Biochemist: The target is the gamma-butyrobetaine hydroxylase-like N-terminal domain-containing protein from Planctomycetota. Both chains are numbered sequentially.
Target sequence: MPTADPTDIFEASPSELGITWKDGHRSVYSLHHLRISCPCATCNDLRGKYGPLVINRDTIRLKGVEPTGRYALQLLWNDGHQTGIYAWEFLREICSCPECAKKGAAKS
Starting nanobody: QVQLQESGGGLVQPGGSLRLSCAASGSSSYLLRVGWYRQPPGKQREWVATIKLLGSTEYADSVKGRFAISRDNAKNTVYLQMNDLKPEDTAVYYCNARAIGGNSWGQGTQVTVSS

The two are predicted to dock like this:
């Protein structure tokens, strides 16, 4: 298993959350990206019914973050949504930094 | 904004122990990072210990093995257990915390270690 082993969580900007990983990689996520990627059952159902989630990029913010055991991070949103449990492996997979985006695009 | 209140300081003999608390209010989030700092009389403020949200800790060399930082997320409080206290540990101790939406400093708590 590749290491999705976080070492720190930080606020990279008012609209960005950062994670550093044990392997030295640094991920910075826009809050919009995290919110539209929410893996909870409700969000999955909505995507299945209506396509990509519609979330206002300019206004979405975190109210807080809470680790869930040693495997995941719960994100608490200012829109009241709090059911998203983001596994560390999932967070690593959705990293959109230029290096990780190139790996995703390399298949095309 | 998060507000911080330190407590637990006092006068103690060399070799004694104290536990400092840093209680946060005004934030709905767990603290991302909390550091303890101290300002000895006539000296600049210096870093003592840090605890991160995911539980990792770091200590200044001068306190390793004697001090332990810990956190209680349910109470939004961070502690500094200080053992084997020495006169050079005399200082005003401050906490600094990062939360979603900002950083804050506490007002400080006095620790005096005298023979």
């Amino acid at each position: 298993m590749p290491t999705a082993d976080p070492t720190d969580i930080f606020e990279a900007s008012p609209s960005e959350l950062g994670i550093t990983w044990k392997d030295g990689h640094r991920s910075v996520y826009s809050l919009h990206h995290l919110r539209i990627s929410c893996p909870c059952a409700t969000c999955n159902d909505l995507r299945g019914k209506y396509g990509p989630l519609v979330i206002n990029r300019d206004t979405i913010r975190l109210k807080g973050v809470e680790p869930t055991g040693r495997y995941a991070l719960q994100l608490l949103w200012n829109d009241g949504h709090q059911t998203g449990i983001y596994a560390w492996e999932f967070l690593r997979e959705i990293c959109s930094c230029p290096e990780c985006a190139k790996k995703g695009a390399a298949k095309s | 904004q998060v507000q911080l209140q330190e407590s637990g300081g006092g006068l103690v003999q060399p070799g004694g122990s104290l536990r400092l608390s840093c209680a946060a209010s005004g934030s709905s989030s767990y603290l991302l990072r909390v550091g303890w700092y101290r300002q000895p009389p006539g000296k600049q403020r210096e870093w003592v210990a840090t605890i991160k949200l995911l539980g990792s800790t770091e200590y200044a060399d001068s306190v390793k093995g004697r001090f332990a930082i810990s956190r209680d997320n349910a109470k939004n409080t961070v502690y500094l257990q200080m053992n084997d206290l020495k006169p050079e540990d005399t200082a005003v101790y401050y906490c600094n915390a990062r939360a979603i939406g900002g950083n804050s400093w506490g007002q400080g708590t006095q620790v005096t270690v005298s023979s």
All structures and binding outcomes discussed here come from a model; nothing has been measured. The first mutant is S28D+A99S, with position 28 in CDR1 and 99 in CDR3. How does it fare?

Structural biologist: It is predicted to be neutral, so the starting design remains the working design. Ser28 only grazes the target's Lys63, and Asp28 only grazes the target's Glu66. At 99, both Ala and Ser have slight contact with the target's Glu11. Two edits at the fringe of the interface probably leave little to gain or lose.

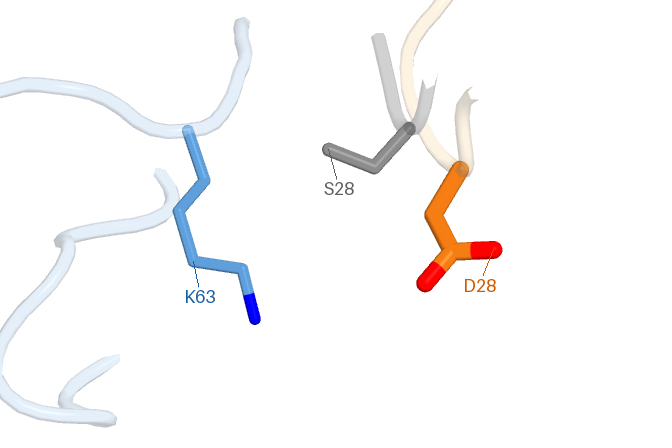
Close-up of S28D near the target's Lys63, with the old side chain gray, the new one orange and the target's residues blue. Each close-up shows one of several predicted models, with close polar atoms joined by dashes; the discussion ignores those that don't recur across predictions.

Biochemist: Next is S29T+R33L+L54I: two positions in CDR1 and one in CDR2.

Structural biologist: This mutant is expected to be a weaker binder, and it is not carried forward. Thr29 keeps what Ser29 had: packing on the target's Gly64 and a side-chain hydrogen bond to the backbone of its Val65. Ile54 still packs on the target's Pro6, Ile9 and Trp88, trading Pro67 for Thr7 and Asp8. Arg33, though, forms a salt bridge with the target's Asp8, and Leu33 makes no steady contact. Losing that charge pair may be the main cost, but the three mutations are not separated.

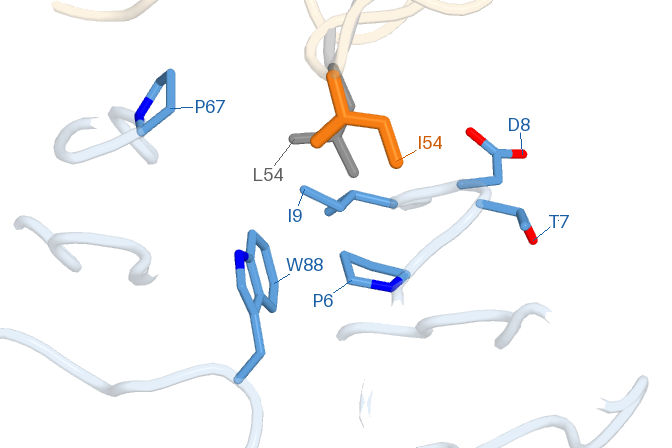
Close-up of L54I with the target's Pro6, Thr7, Asp8, Ile9, Pro67 and Trp88.

Biochemist: What about L54H+G102R, which pairs the same CDR2 position with one in CDR3?

Structural biologist: It is predicted to bind far worse, so the working design stays put. Leu54 packs against the target's Pro6, Ile9, Pro67 and Trp88, while Gly102 just brushes its Glu11. The model finds no arrangement it trusts for the mutant, so the new contacts can't be read. A polar His in a largely greasy site is a plausible problem, though Arg102 could share the blame.

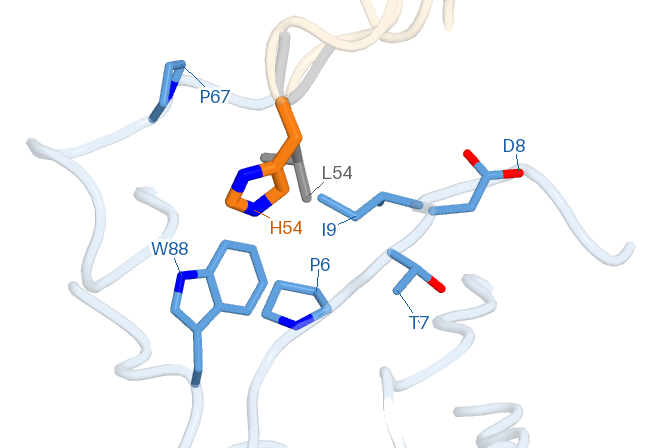
Close-up of L54H with the target's Pro6, Thr7, Asp8, Ile9, Pro67 and Trp88.

Biochemist: Y30S, a single mutation in CDR1?

Structural biologist: This one is predicted to be beneficial, and it becomes the working design. Tyr30 lies against the target's Glu66 and Pro67. Ser30 gives up that packing for hydrogen bonds: backbone to backbone with the target's Val65, and from both its backbone and its side chain to Glu66. A small polar residue probably suits this polar edge better than a bulky ring.

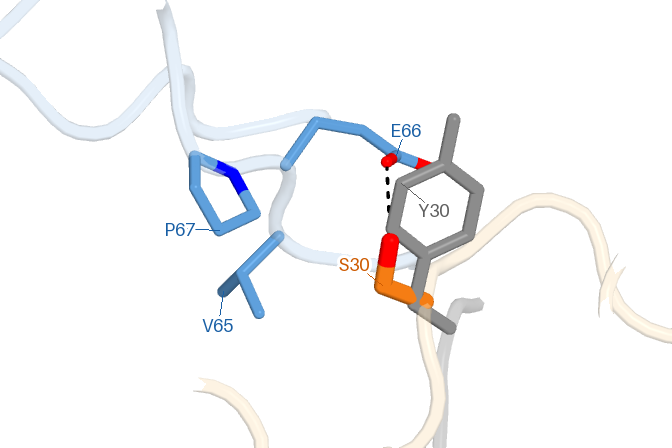
Close-up of Y30S with the target's Val65, Glu66 and Pro67.

Biochemist: Now S28G+L32T+I100N, spanning CDR1 and CDR3.

Structural biologist: It is predicted to be strongly deleterious, and Y30S remains the working design. Ile100 packs on the target's Glu11, Leu62, Lys63, Gly64 and Val65; Leu32 and Ser28 touch the target only lightly. With all three changed, the model no longer settles on a pose. Swapping greasy Ile100 for polar Asn is a likely contributor, but the trial can't isolate it.

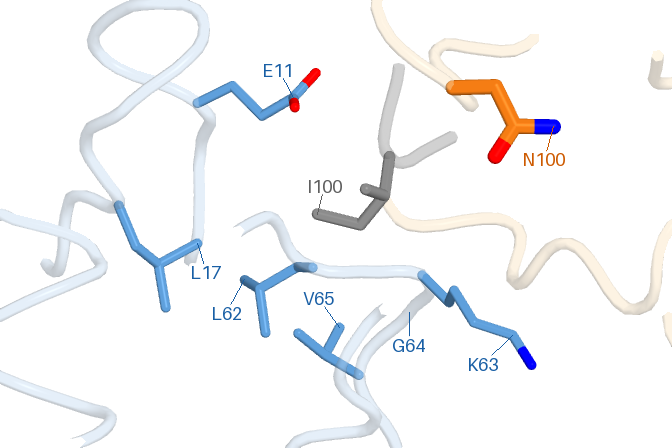
Close-up of I100N, laid onto the earlier design's pose, with the target's Glu11, Leu17, Leu62, Lys63, Gly64 and Val65.

Biochemist: K52N+L53I+S56I puts three mutations in CDR2.

Structural biologist: The trio is predicted to be helpful, and all three mutations are carried forward. Lys52 has a salt bridge with the target's Asp8; Asn52 replaces it with side-chain hydrogen bonds to Asp8 and to the backbone of Thr7. Ile53 keeps the packing on the target's Pro67 and adds Ile9. Ile56 packs on Thr7, which Ser56 hardly reached. Some contacts from Ser29 and Ser30 disappear, so the extra greasy contact in CDR2 may be what outweighs them.

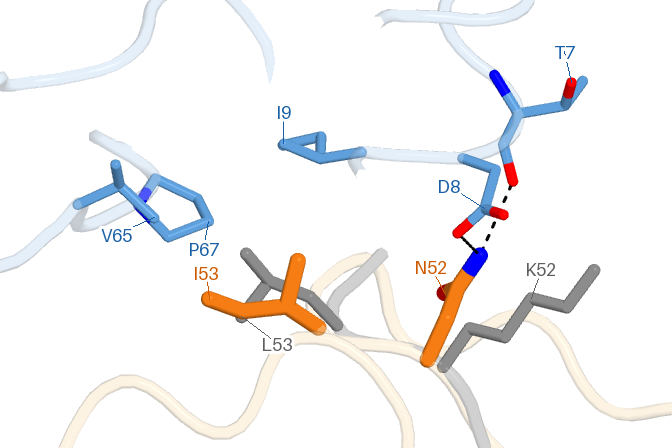
Close-up of K52N and L53I with the target's Thr7, Asp8, Ile9, Val65 and Pro67.

Biochemist: L32S+N52Y alters CDR1 and the newly placed Asn52.

Structural biologist: A much weaker binder is expected, and the working design is kept. Leu32 packs on the target's Phe10, while Asn52 hydrogen-bonds to Asp8 and the backbone of Thr7. Neither Ser32 nor Tyr52 can be placed with confidence. Ser32 offers less greasy surface to Phe10 and Tyr52 is much bulkier than Asn; either could be at fault.

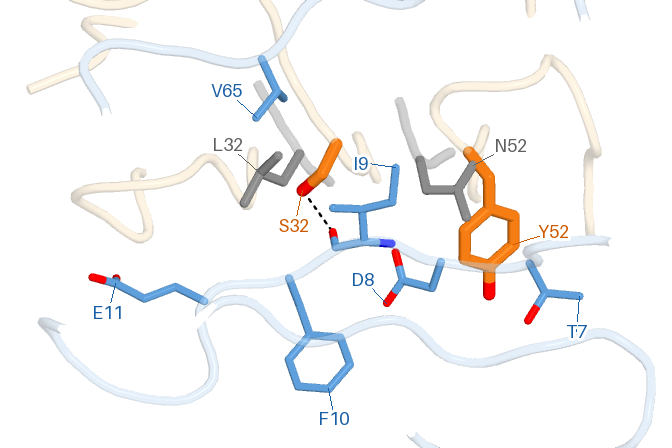
Close-up of L32S and N52Y with the target's Thr7, Asp8, Ile9, Phe10, Glu11 and Val65.

Biochemist: I100Y on its own, in CDR3?

Structural biologist: The mutation is predicted to be harmful, so Ile100 stays. That is not obvious from the contacts: Ile100 packs on the target's Leu62 here, whereas Tyr100 packs on Leu62, Glu11 and Leu17 and its side chain hydrogen-bonds to the backbone of Glu16. More contacts do not bring better predicted binding, and the contact list does not say why.

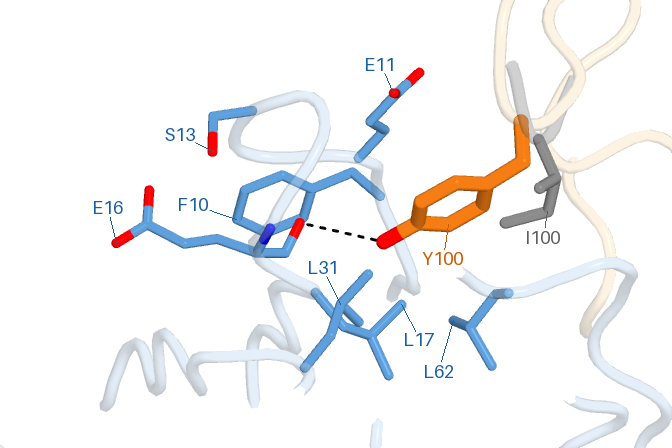
Close-up of I100Y with the target's Phe10, Glu11, Ser13, Glu16, Leu17, Leu31 and Leu62.

Biochemist: S28Y+G102S, one mutation in CDR1 and one in CDR3.

Structural biologist: This mutant is predicted to bind better and becomes the working design. Ser28 has no steady contact, but Tyr28 packs on the target's Lys63 and Leu76. Position 102 merely skims Glu11 before and after. Ser29 also regains its packing on Gly64 and its hydrogen bond to the backbone of Val65, and the backbone of Ser30 again bonds to Glu66. The broad Tyr ring probably helps, though the pair was not split.

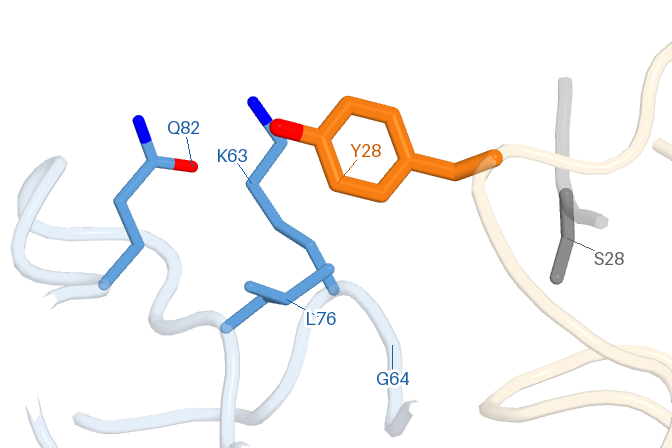
Close-up of S28Y with the target's Lys63, Gly64, Leu76 and Gln82.

Biochemist: I53V, a trim of one carbon in CDR2?

Structural biologist: It is predicted to be harmless but no improvement, so Ile53 is retained. Both side chains pack on the target's Ile9 and Pro67, and the mutant also shows a backbone-to-backbone hydrogen bond between Ser30 and Val65. Val is greasy and similar in shape, which likely explains the tie.

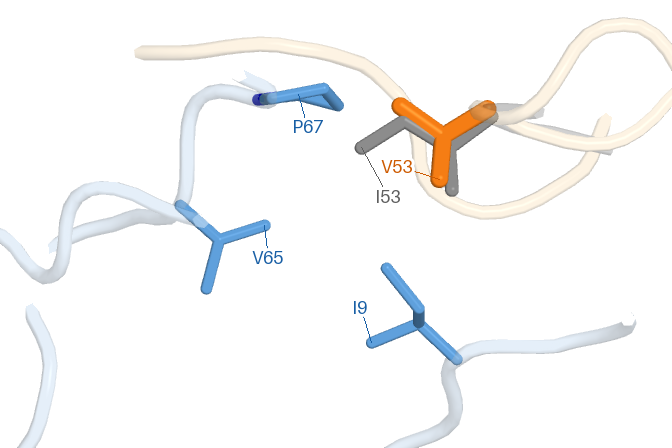
Close-up of I53V with the target's Ile9, Val65 and Pro67.

Biochemist: L32K+I100L, in CDR1 and CDR3.

Structural biologist: The pair is predicted to be severely harmful and is dropped. Leu32 packs on the target's Ile9; Lys32 has no steady contact. Leu100 holds on to Glu11 and Leu62 but loses Lys63, Gly64 and Val65. Ser29 loses its contacts with Gly64 and Val65, and Ser30 its backbone bond to Glu66, while Ile53 gains packing on Val65. A charged Lys is a poor match for greasy Ile9, but Leu100 may also contribute.

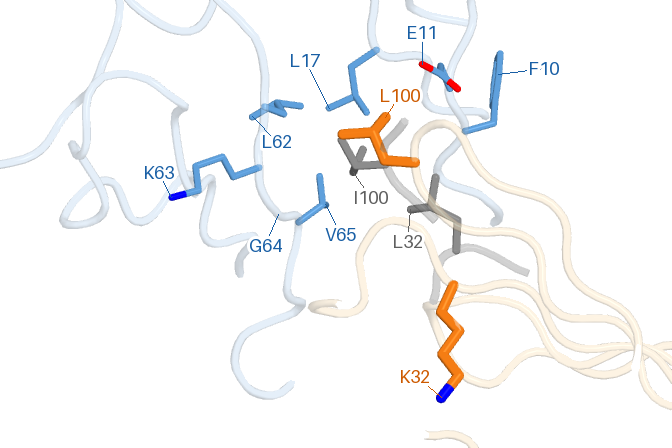
Close-up of L32K and I100L with the target's Phe10, Glu11, Leu17, Leu62, Lys63, Gly64 and Val65.

Biochemist: L54F, back in CDR2?

Structural biologist: No real change is predicted, and the working design keeps Leu54. Leu and Phe pack on the same target residues: Pro6, Thr7, Asp8, Ile9 and Trp88. The site apparently accepts a larger side chain when it is purely greasy.

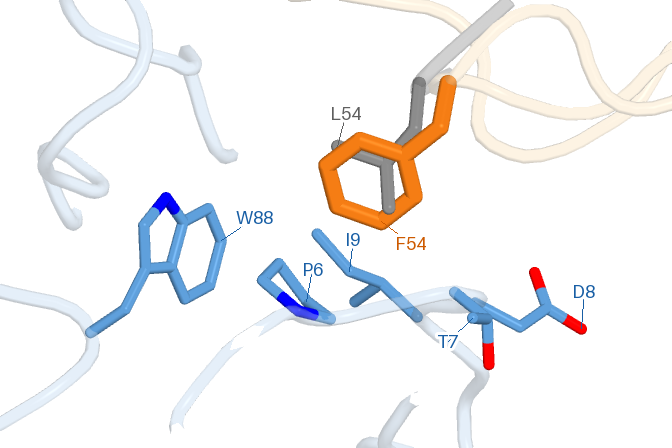
Close-up of L54F with the target's Pro6, Thr7, Asp8, Ile9 and Trp88.

Biochemist: Y28T+S30K+N52F, across CDR1 and CDR2.

Structural biologist: It is expected to be a far weaker binder, and none of it is kept. Three sets of contacts are at stake: Tyr28 on the target's Lys63 and Leu76, Ser30's hydrogen bonds to Glu66, and Asn52's to Asp8 and the backbone of Thr7. The model has no trustworthy pose for the mutant. Phe52 cannot replace Asn's side-chain hydrogen bonds, which may matter, but the mutations can't be ranked.

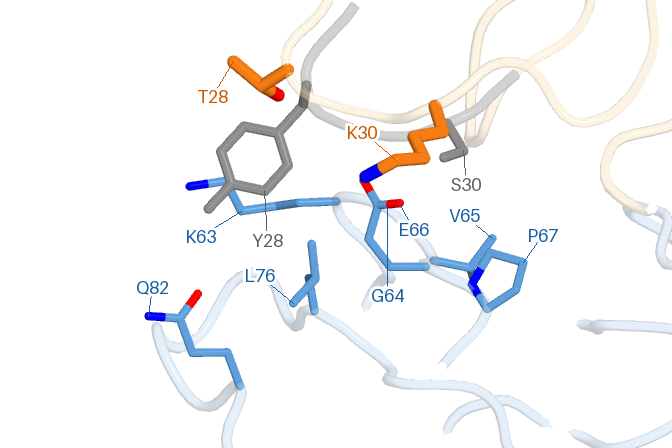
Close-up of Y28T and S30K, laid onto the earlier design's pose, with the target's Lys63, Gly64, Val65, Glu66, Pro67, Leu76 and Gln82.

Biochemist: I53V+L54N+G101N, two in CDR2 and one in CDR3.

Structural biologist: Predicted binding drops sharply, and the working design stands. I53V is neutral alone, so suspicion falls on the other two or on the combination. Leu54 packs on Pro6, Thr7, Asp8, Ile9 and Trp88 of the target, and Gly101 makes a backbone hydrogen bond to Glu11. The mutant's pose is too uncertain to read. Polar Asn54 is probably a poor substitute for Leu, with Asn101's share unknown.

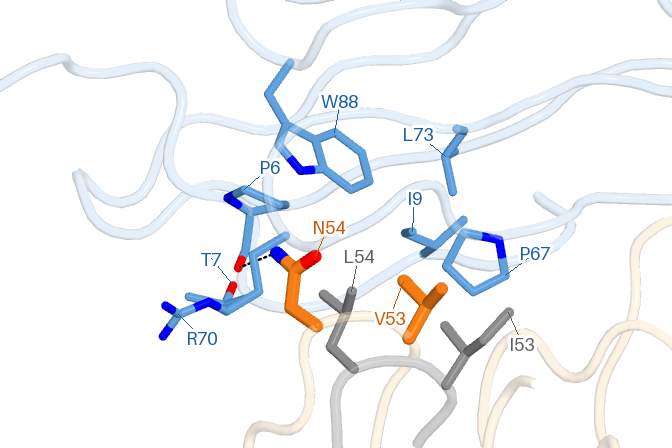
Close-up of I53V and L54N with the target's Pro6, Thr7, Ile9, Pro67, Arg70, Leu73 and Trp88.

Biochemist: S30H+I56T+S102A, one mutation in each CDR.

Structural biologist: This mutant is predicted to bind worse and is set aside. His30 packs on the target's Glu66 and Pro67 and bonds through its side chain to the backbone of Val65, but Ser30's hydrogen bonds to Glu66 go. Thr56 exchanges Ile56's packing on Thr7 for a hydrogen bond to that residue's backbone, and Ala102 loses the faint touch on Glu11. Tyr28 also comes off Lys63 and Leu76, and Ser29 off Glu66. The bulkier His30 may disturb its neighbors, though this is unproven.

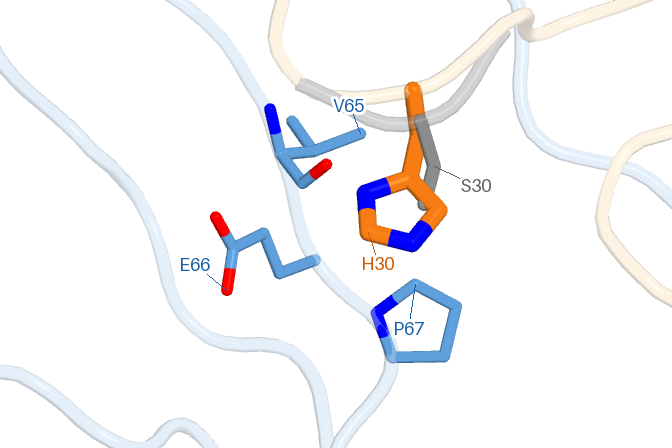
Close-up of S30H with the target's Val65, Glu66 and Pro67.

Biochemist: L54Y alone?

Structural biologist: It is predicted to be highly deleterious, so Leu54 remains. Yet Tyr54 packs on the same five target residues as Leu54; the only listed loss is Tyr28's packing on Leu76. The contacts don't account for so large a drop. Since Phe is tolerated, the added polar hydroxyl is the natural suspect.

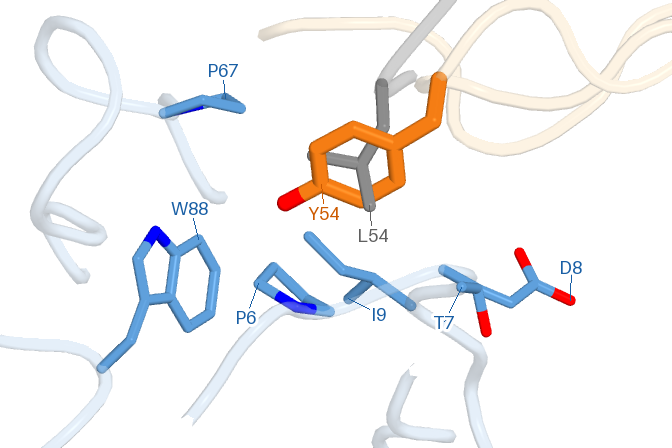
Close-up of L54Y with the target's Pro6, Thr7, Asp8, Ile9, Pro67 and Trp88.

Biochemist: And S30N+L54Y, which joins that mutation to one in CDR1?

Structural biologist: The double mutant is also predicted to be deleterious, and the working design is unchanged. Asn30 bonds through its side chain to the backbone of Val65 but loses Ser30's bonds to Glu66. Tyr54 keeps Pro6, Thr7, Asp8 and Ile9 but not Trp88. Tyr28 loses Lys63 and Leu76, and Ser29 loses Glu66, while Asn52 gains packing on Asp8. Tyr54 is harmful alone, so it probably accounts for much of this; Asn30's own effect is unclear.

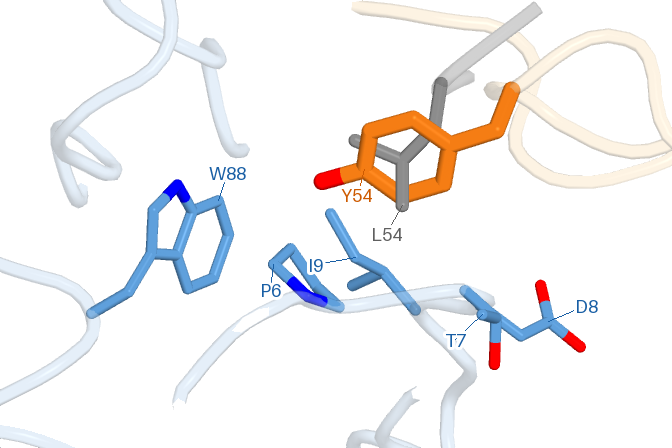
Close-up of L54Y, from the double mutant, with the target's Pro6, Thr7, Asp8, Ile9 and Trp88.

Biochemist: Y28R+S30Y+N52R, in CDR1 and CDR2.

Structural biologist: A weaker binder is expected, and the mutant is rejected. Arg52 forms a salt bridge with the target's Asp8, and Tyr30 packs on Glu66 and Pro67 with a backbone-to-backbone bond to Val65. Leu54 gains Pro67, but Ser29 loses Glu66. Arg28 gives up Tyr28's packing and sits near Lys63, where two positive charges should repel; that is a likely cost, not an isolated one.

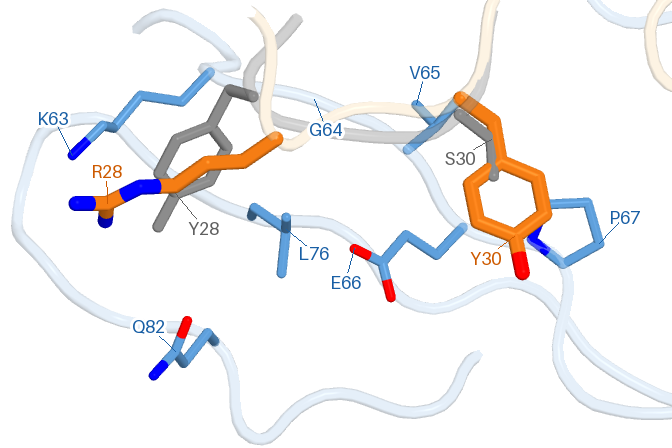
Close-up of Y28R and S30Y with the target's Lys63, Gly64, Val65, Glu66, Pro67, Leu76 and Gln82.

Biochemist: Which design finishes best, then?

Structural biologist: The S28Y+G102S mutant, built on Y30S and K52N+L53I+S56I. It is predicted to bind far better than the starting nanobody, through an interface the model is confident in.
Final design: QVQLQESGGGLVQPGGSLRLSCAASGSYSSLLRVGWYRQPPGKQREWVATINILGITEYADSVKGRFAISRDNAKNTVYLQMNDLKPEDTAVYYCNARAIGSNSWGQGTQVTVSS

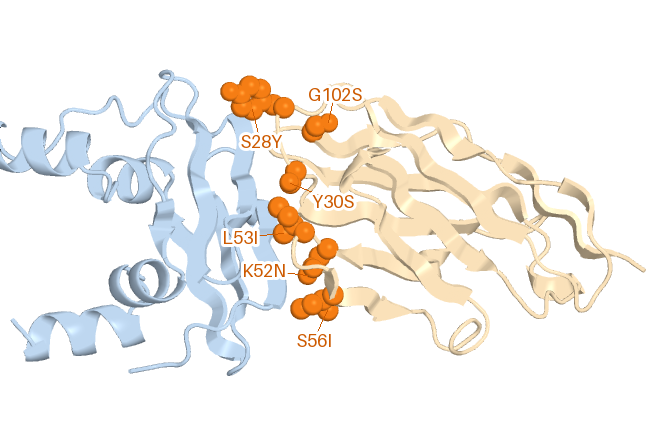
The whole final complex, with the target pale blue, the binder pale orange and the side chains that differ from the start shown as orange spheres.

Biochemist: What does this target want from a binder?

Structural biologist: The predictions favor a greasy side chain at binder position 54, against the target's Pro6, Ile9 and Trp88. Leu and Phe score alike and Tyr is harmful; His and Asn appear only in failing combinations. Position 100 favors Ile over Tyr, with Leu and Asn doubtful because they were never tried alone. Leu32 looks worth keeping, since every mutant that replaces it with a polar or charged residue does much worse, always alongside other changes.

At 53, Ile or Val serves equally well against Ile9 and Pro67. Ile56 adds greasy contact with Thr7, and Asn52 offers hydrogen bonds to Asp8 and Thr7, but their benefit was seen only as a trio with Ile53. Near Glu66, small Ser30 is favored over Tyr; larger replacements there lose out only in company. Tyr28 suits Lys63 and Leu76, with its credit shared with Ser102, and a positive charge beside Lys63 is best avoided. Gly101, with its backbone bond to Glu11, is prudent to leave alone. Above all, a longer contact list is no guarantee: Tyr at 100 gains contacts and Tyr at 54 keeps them, yet both are predicted to weaken binding.